Interviewer: The target is a PRC-barrel domain-containing protein from Methanobacteriaceae: MNAKKIKGMKVLDNNGIQIGKVSDLGIECEQFKIRNILISTGGIFSKKYFTVNIEEIDKIDSNMYLKSSKEEQNIAVPLEELKVSSPEGYFFKNFQNRIVKTNEEPLLGLIKDIVFNLKDDLAFDVVIEKLHGGPLGKPSFTASLEDFSNVDILMTLKLDKNEIKKRLKLSKHKMF

The starting design is a 68-residue minibinder: SEELEAAIDIAFDKKDKDKKYVKDPEFAQELYNILAKAVNDGKAATVEDLRELARKALREYLARKRRQ

Computed backbone of the complex, before any changes:
């Protein structure tokens, strides 16, 4: 499941009532874990937001389905009120486009997406797009938390150039 | 080189008229050094940080060329 594919999905409660749309994912950046879902409601000039813990998600297909009802959800508030209670870098939007380096290449790539599975431990992998590409575009590959030596301001991969080239070849073969 | 081309691709869109200056090897190397140092020092975390640094580097390069 890709974070970019989830954004904008309708969110339905356990009675099939639409309660909003996915605006963003709440993450724990240093542990590579999904924390919650940011849901938007309301019109274009008065959007309100609330969060739902990831454990409340029953399934994701064309829509996101909750295990609970609309009435059990937190009251929607302006986004600024949620940001006061949230650490910096709390959302996928703020994690996206972070620079990834290696010891050999300070300008390796950018985080473009995250991939996770609801039935696992909610750990995610990152999709890294290289900063430069050839005529076929900028190649990308995936990495897990274990591939990093550092995951704060400096997002540093342990992988050497040969290991990265191998992953890039595997990702290229999956593209159709 | 691939590292210099990556710095250029961060700094400029394909349609950016200022991209012509990246063919100057002096500027291309200076740009790479500035961006790489900022990343290694933890002073740039996002692509937007790098673009801001690249714009500053270009302005300083152009000012230096005008004084010549």
């Amino acid at each position: 499941m890709n974070a970019k594919k989830i954004k904008g999905m309708k969110v339905l409660d356990n009675n099939g009532i639409q309660i909003g749309k996915v605006s963003d994912l709440g993450i724990e950046c240093e542990q590579f874990k999904i924390r919650n879902i940011l849901i938007s409601t309301g019109g274009i000039f008065s959007k309100k937001y609330f969060t739902v813990n990831i454990e409340e998600i029953d399934k994701i297909d064309s829509n996101m389905y909750l295990k609970s009802s609309k009435e059990e959800q937190n009251i929607a508030v302006p986004l600024e009120e949620l940001k006061v209670s949230s650490p910096e870098g709390y959302f996928f939007k703020n994690f996206q486009n972070r620079i990834v380096k290696t010891n050999e290449e300070p300008l390796l790539g950018l985080i473009k997406d995250i991939v996770f599975n609801l039935k696992d431990d909610l750990a995610f992998d990152v999709v890294i797009e290289k900063l430069h590409g050839g005529p076929l575009g900028k190649p990308s590959f995936t990495a897990s938390l274990e591939d990093f030596s550092n995951v704060d301001i400096l997002m540093t991969l342990k992988l050497d150039k040969n290991e990265i080239k191998k992953r890039l070849k595997l990702s290229k073969h999956k593209m159709f | 080189s691939e590292e210099l081309e990556a710095a250029i691709d961060i700094a400029f869109d394909k349609k950016d008229k200022d991209k012509k200056y990246v063919k100057d090897p002096e500027f291309a190397q200076e740009l790479y050094n500035i961006l790489a140092k900022a990343v290694n020092d933890g002073k740039a975390a996002t692509v937007e940080d790098l673009r801001e640094l690249a714009r500053k580097a270009l302005r300083e390069y152009l000012a230096r060329k005008r004084r010549q």

Where do they meet?

Designer: The binder's first helix lies against target Lys130, Leu131 and His132. Its third helix covers target Ile99, Lys101, Pro106 and Leu107, and the following loop and fourth helix meet the target strand from Asn97 to Ile99. These complexes are models, and every binding outcome is a prediction drawn from them, not a measurement.

Interviewer: The first step puts arginine in place of Leu50, which rests on target Ile99 from the fourth helix. What happens?

Designer: The variant is predicted to bind far worse, and no reliable pose emerges. A long, charged side chain probably suits this hydrophobic patch poorly.

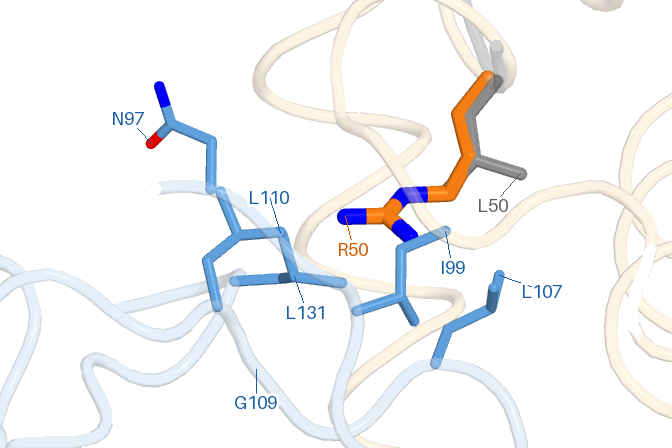
Arginine (orange) in place of Leu50 (gray), laid onto the earlier pose, with target residues including Ile99, Leu107 and Leu110 in blue. Throughout, dashed lines are the polar contacts of just the one model drawn; a bond that most other predictions lack is treated as absent in the text.

Interviewer: In the third helix, Asn40 hydrogen-bonds to target Lys101 and touches target Pro106. What about isoleucine in its place?

Designer: The calculation disfavors it. Isoleucine keeps the proline contact but cannot form the hydrogen bond, a likely cause. Binder Glu2 and Leu35 also lose contacts with target Lys130 and Leu107, respectively.

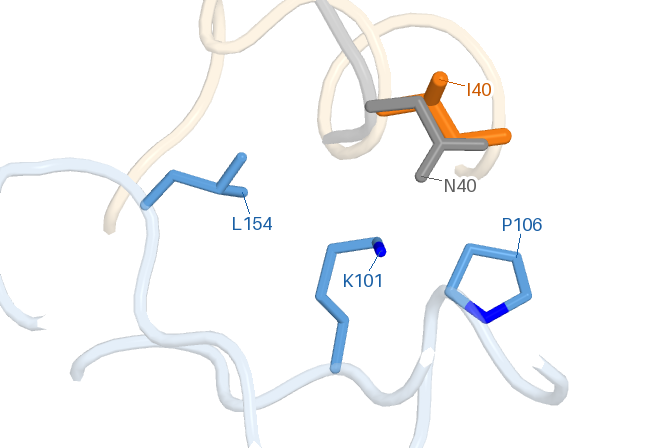
Isoleucine in place of Asn40, with target Lys101, Pro106 and Leu154.

Interviewer: And tryptophan in place of Thr46, a loop residue that only grazes target Asn97, Arg98 and Ile99?

Designer: Predicted binding is about the same, so threonine stays. Tryptophan lies against target Arg98 and hydrogen-bonds to the backbone of target Asn94, but added contacts need not bring an advantage.

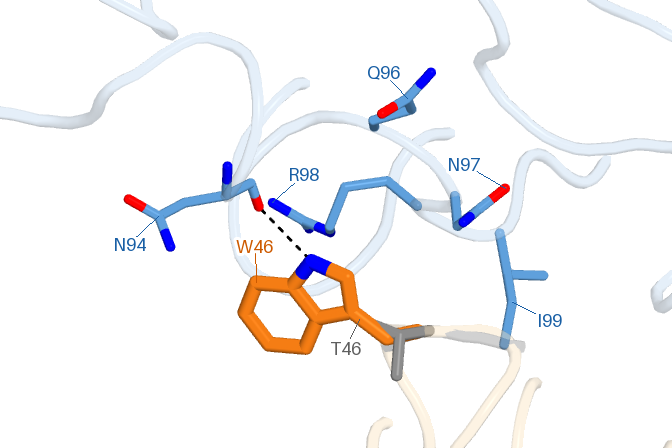
Tryptophan in place of Thr46, with target Asn94, Asn97 and Arg98.

Interviewer: Gly42, in the same loop, brushes target Ile153 and Leu154. How does tryptophan fare in its place?

Designer: It is strongly disfavored, with no dependable placement of the binder. There may be no room for the ring, or the loop may need glycine's backbone freedom.

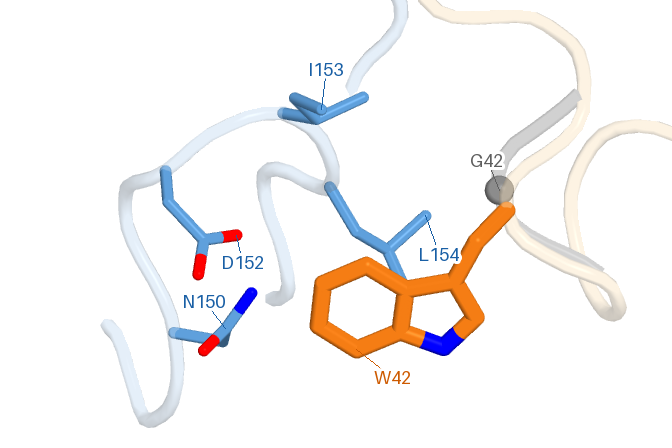
Tryptophan in place of Gly42, with target Ile153 and Leu154.

Interviewer: What about isoleucine in place of Val39, which sits in the third helix against target Ile99, Lys101 and Leu107?

Designer: That is predicted to bind far worse. The pose becomes uncertain, so I can only infer that the site is too snug for an extra carbon.

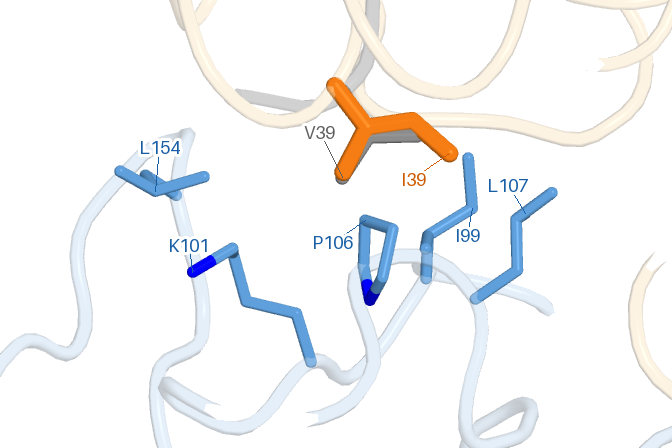
Isoleucine in place of Val39, with target Ile99, Lys101 and Leu107.

Interviewer: In the first helix, Glu5 touches and hydrogen-bonds to target His132. What does leucine do in its place?

Designer: It is predicted to bind better, and this variant becomes the parent sequence, the one that further substitutions build on. Leucine gives up the hydrogen bond but stays against the histidine. A nonpolar side chain may suit that ring while costing less to remove from water.

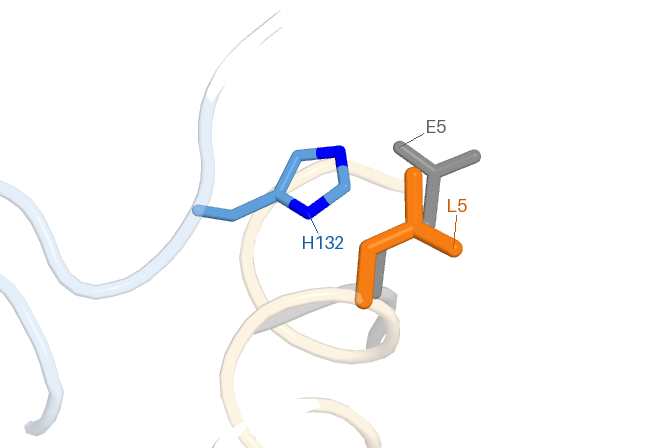
Leucine in place of Glu5, with target His132.

Interviewer: In this parent sequence, nearby Glu3 only skims target Glu105 and Leu107. What about valine in its place?

Designer: The calculation strongly disfavors it. Valine hardly reaches target Glu105. Binder Tyr32 gains a hydrogen bond to that glutamate, but binder Glu2 loses its salt bridge to target Lys130, and binder Ile10 leaves target Leu107. Valine, a poor helix former, may unsettle the first helix.

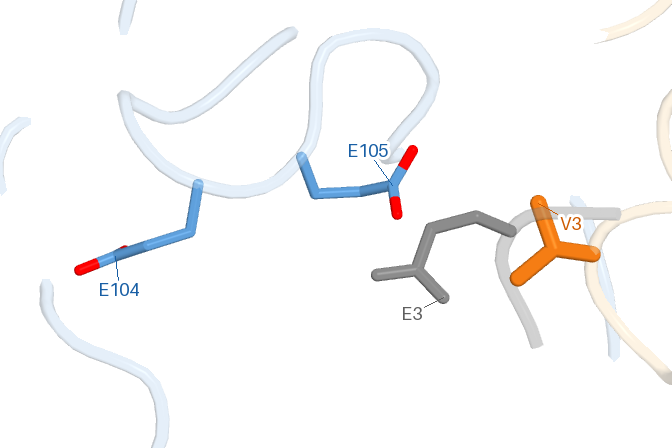
Valine in place of Glu3, with target Glu104 and Glu105.

Interviewer: And glutamate in place of Leu50, the residue against target Ile99?

Designer: It is predicted to bind far worse, without a trustworthy pose. Both charges fare badly here, which suggests that the position needs a hydrophobic side chain.

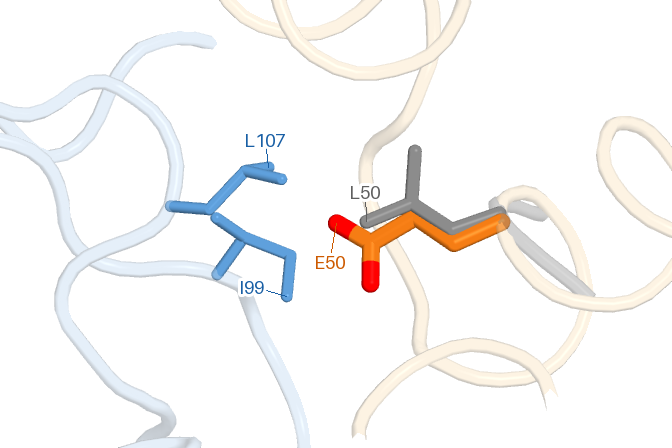
Glutamate in place of Leu50, laid onto the earlier pose, with target Ile99 and Leu107.

Interviewer: Binder Glu2 forms a salt bridge with target Lys130 but lies near the like charge of target Glu105. How does methionine do in its place?

Designer: It is disfavored. Methionine settles against target His132, which apparently does not repay the lost salt bridge, even with the repulsion gone.

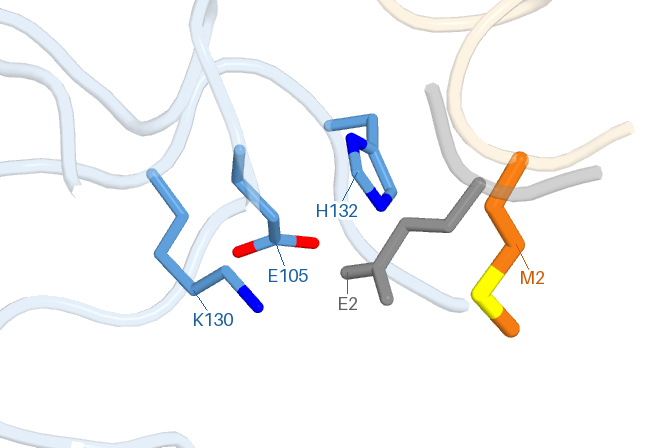
Methionine in place of Glu2, with target Glu105, Lys130 and His132.

Interviewer: What about arginine in place of Ala36, which meets target Pro106 from the third helix?

Designer: Predicted binding is much worse. Arginine still touches the proline, but binder Asn40 no longer does, and binder Ile10 and Leu35 come off target Leu107. Its bulk probably disturbs the surrounding fit.

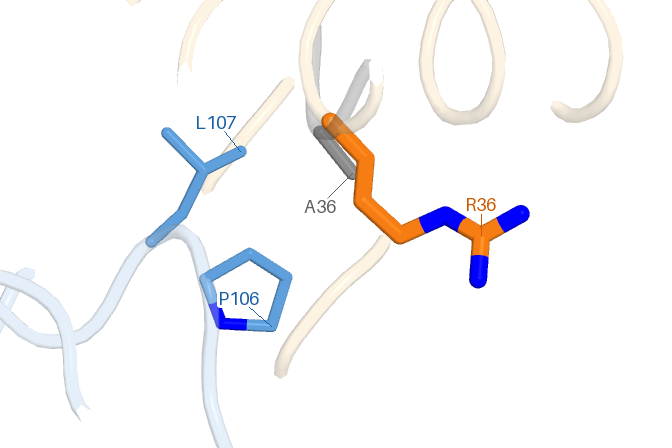
Arginine in place of Ala36, with target Pro106 and Leu107.

Interviewer: In the binder's loop, Ala45 makes a backbone-to-backbone hydrogen bond with target Ile99. What follows from glutamate in its place?

Designer: The substitution is heavily disfavored. Yet the backbone bond survives, glutamate lies against target Arg98 in a salt bridge, and binder Val39 gains contact with target Leu107. The contacts do not explain this result.

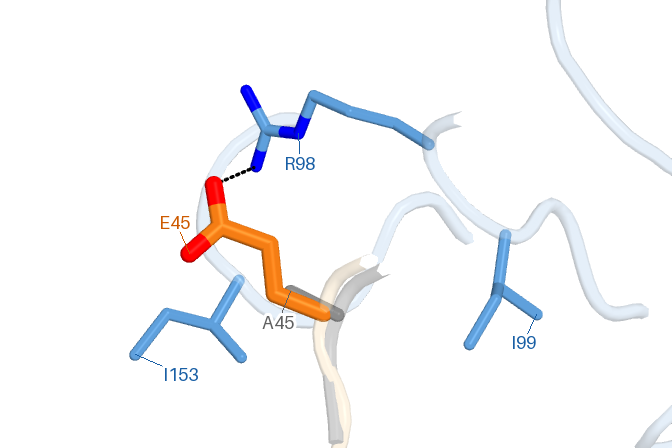
Glutamate in place of Ala45, with target Arg98, Ile99 and Ile153.

Interviewer: And lysine in place of Glu2, which pairs with target Lys130 near target Glu105?

Designer: That is predicted to bind far worse. Lysine only grazes target His132, and binder Leu35 leaves target Leu107, although binder Ala6 reaches target Leu131. As with methionine, the salt bridge is gone, and repulsion from target Lys130 may add to the cost.

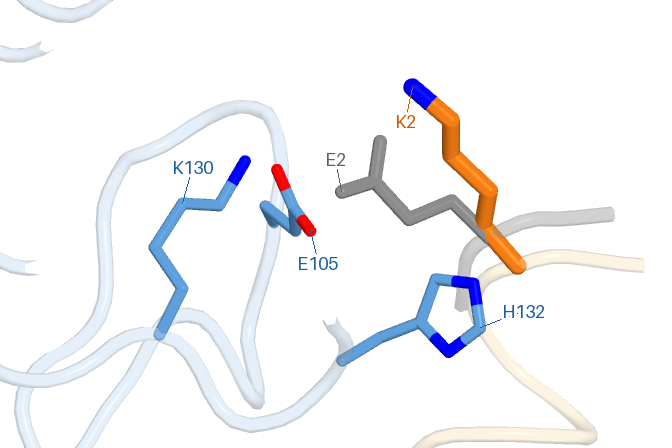
Lysine in place of Glu2, with target Glu105, Lys130 and His132.

Interviewer: Asp9, in the first helix, touches and hydrogen-bonds to target His132. What about leucine in its place?

Designer: The calculation disfavors it by a wide margin. Leucine merely brushes target Leu131. Binder Ala6 gains contact there, but binder Leu5 loses the histidine, and binder Glu2 trades its salt bridge for contact with that ring. The aspartate's hydrogen bond may hold this arrangement together.

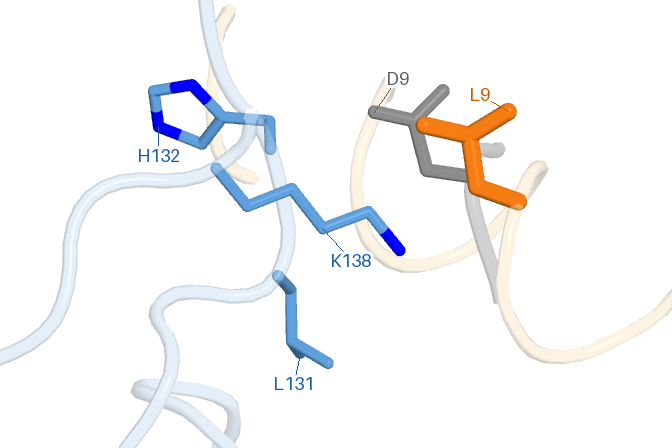
Leucine in place of Asp9, with target Leu131, His132 and Lys138.

Interviewer: In the fourth helix, Val47 touches target Leu110 and shares a backbone hydrogen bond with target Asn97. How does alanine fare in its place?

Designer: It is favored, and joins Leu5 in the parent sequence. Both contacts persist, while binder Ala6 gains target Leu131 and binder Ile10 loses target Leu107. Being smaller and a better helix former, alanine may let the binder settle more comfortably.

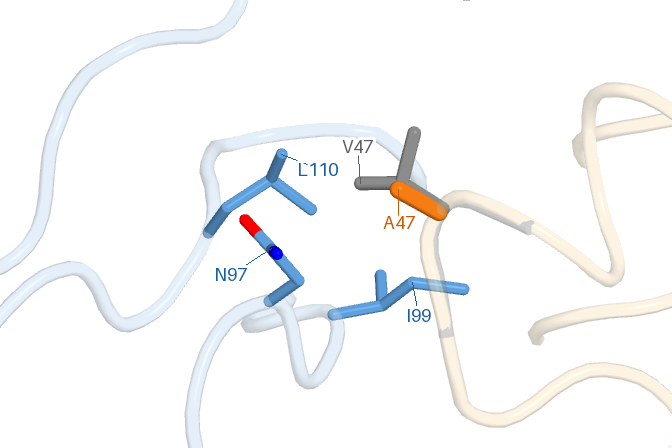
Alanine in place of Val47, with target Asn97, Ile99 and Leu110.

Interviewer: Its neighbor Glu48 has no lasting target contact. What about aspartate in its place?

Designer: Predicted binding is essentially unchanged, so glutamate stays. Aspartate also remains clear of the target and keeps the charge, which probably explains the tolerance.

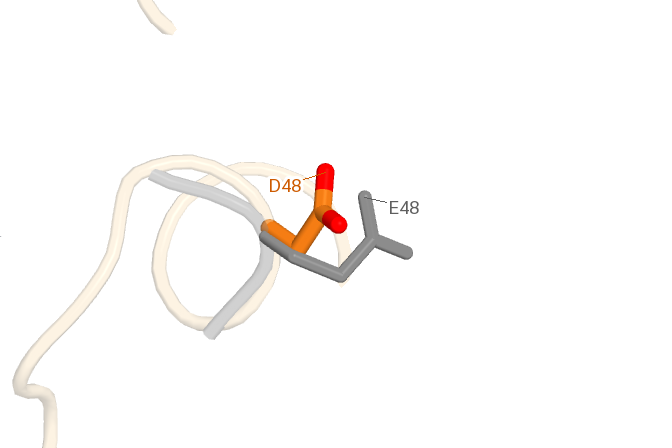
Aspartate in place of Glu48, with no target residue close enough to draw.

Interviewer: And arginine in place of Lys23, a second-helix residue with no consistent target contact?

Designer: It is predicted to bind much worse. Arginine does not engage the target either, and binder Ala6 loses target Leu131. The effect may be indirect, but the contacts do not account for its size.

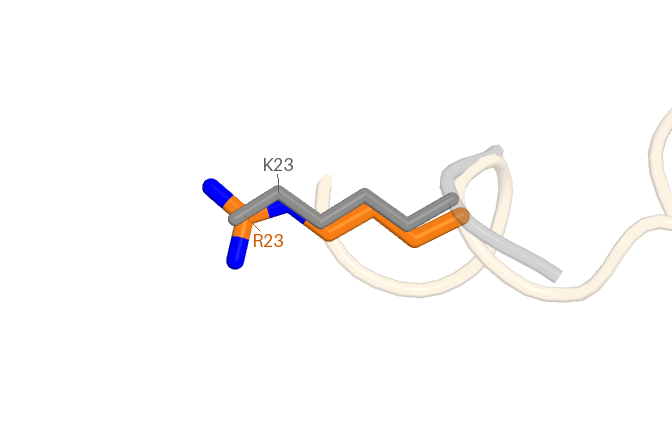
Arginine in place of Lys23, with no target residue close enough to draw.

Interviewer: Ala57, in the fourth helix, also lies off the interface. What does threonine do in its place?

Designer: This step is disfavored. Threonine finds no stable target contact, and binder Ala6 again leaves target Leu131. Its branched side chain might strain the helix, though the cause is unclear.

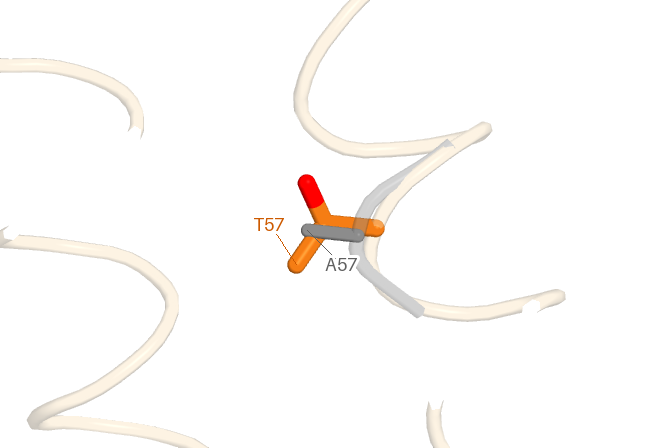
Threonine in place of Ala57, with no target residue close enough to draw.

Interviewer: Which design is best overall?

Designer: The one with leucine in place of Glu5 and alanine in place of Val47: SEELLAAIDIAFDKKDKDKKYVKDPEFAQELYNILAKAVNDGKAATAEDLRELARKALREYLARKRRQ

It is predicted to bind far better than the starting design, and its interface is modeled with confidence.

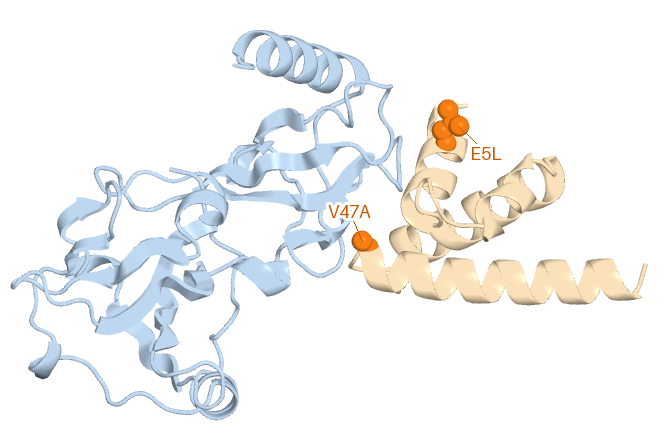
The final complex, with the target pale blue, the binder pale orange, and the changed side chains Leu5 and Ala47 as orange spheres.

Interviewer: So what does this target want from a binder?

Designer: The predictions favor a close hydrophobic fit over target Ile99, Pro106 and Leu107, supplied by binder Tyr32, Leu35, Ala36, Val39 and Leu50. Alongside it, binder Ala45 and Ala47 bond to the target strand through their backbones, and alanine is preferred over the alternative seen at each.

Around that center, they favor binder Asn40 hydrogen-bonding to target Lys101, and acidic binder Glu2 and Glu3, which pair with target Lys130 and Lys161 in the final model. Target His132 is best served by nonpolar Leu5 together with polar Asp9 on the binder.

They argue against charge at binder position 50, added bulk at 36, 39 or 42, and nonpolar replacements at 2, 3, 9 or 40. Even a conservative substitution away from the interface, as at binder Lys23, can carry a large predicted cost.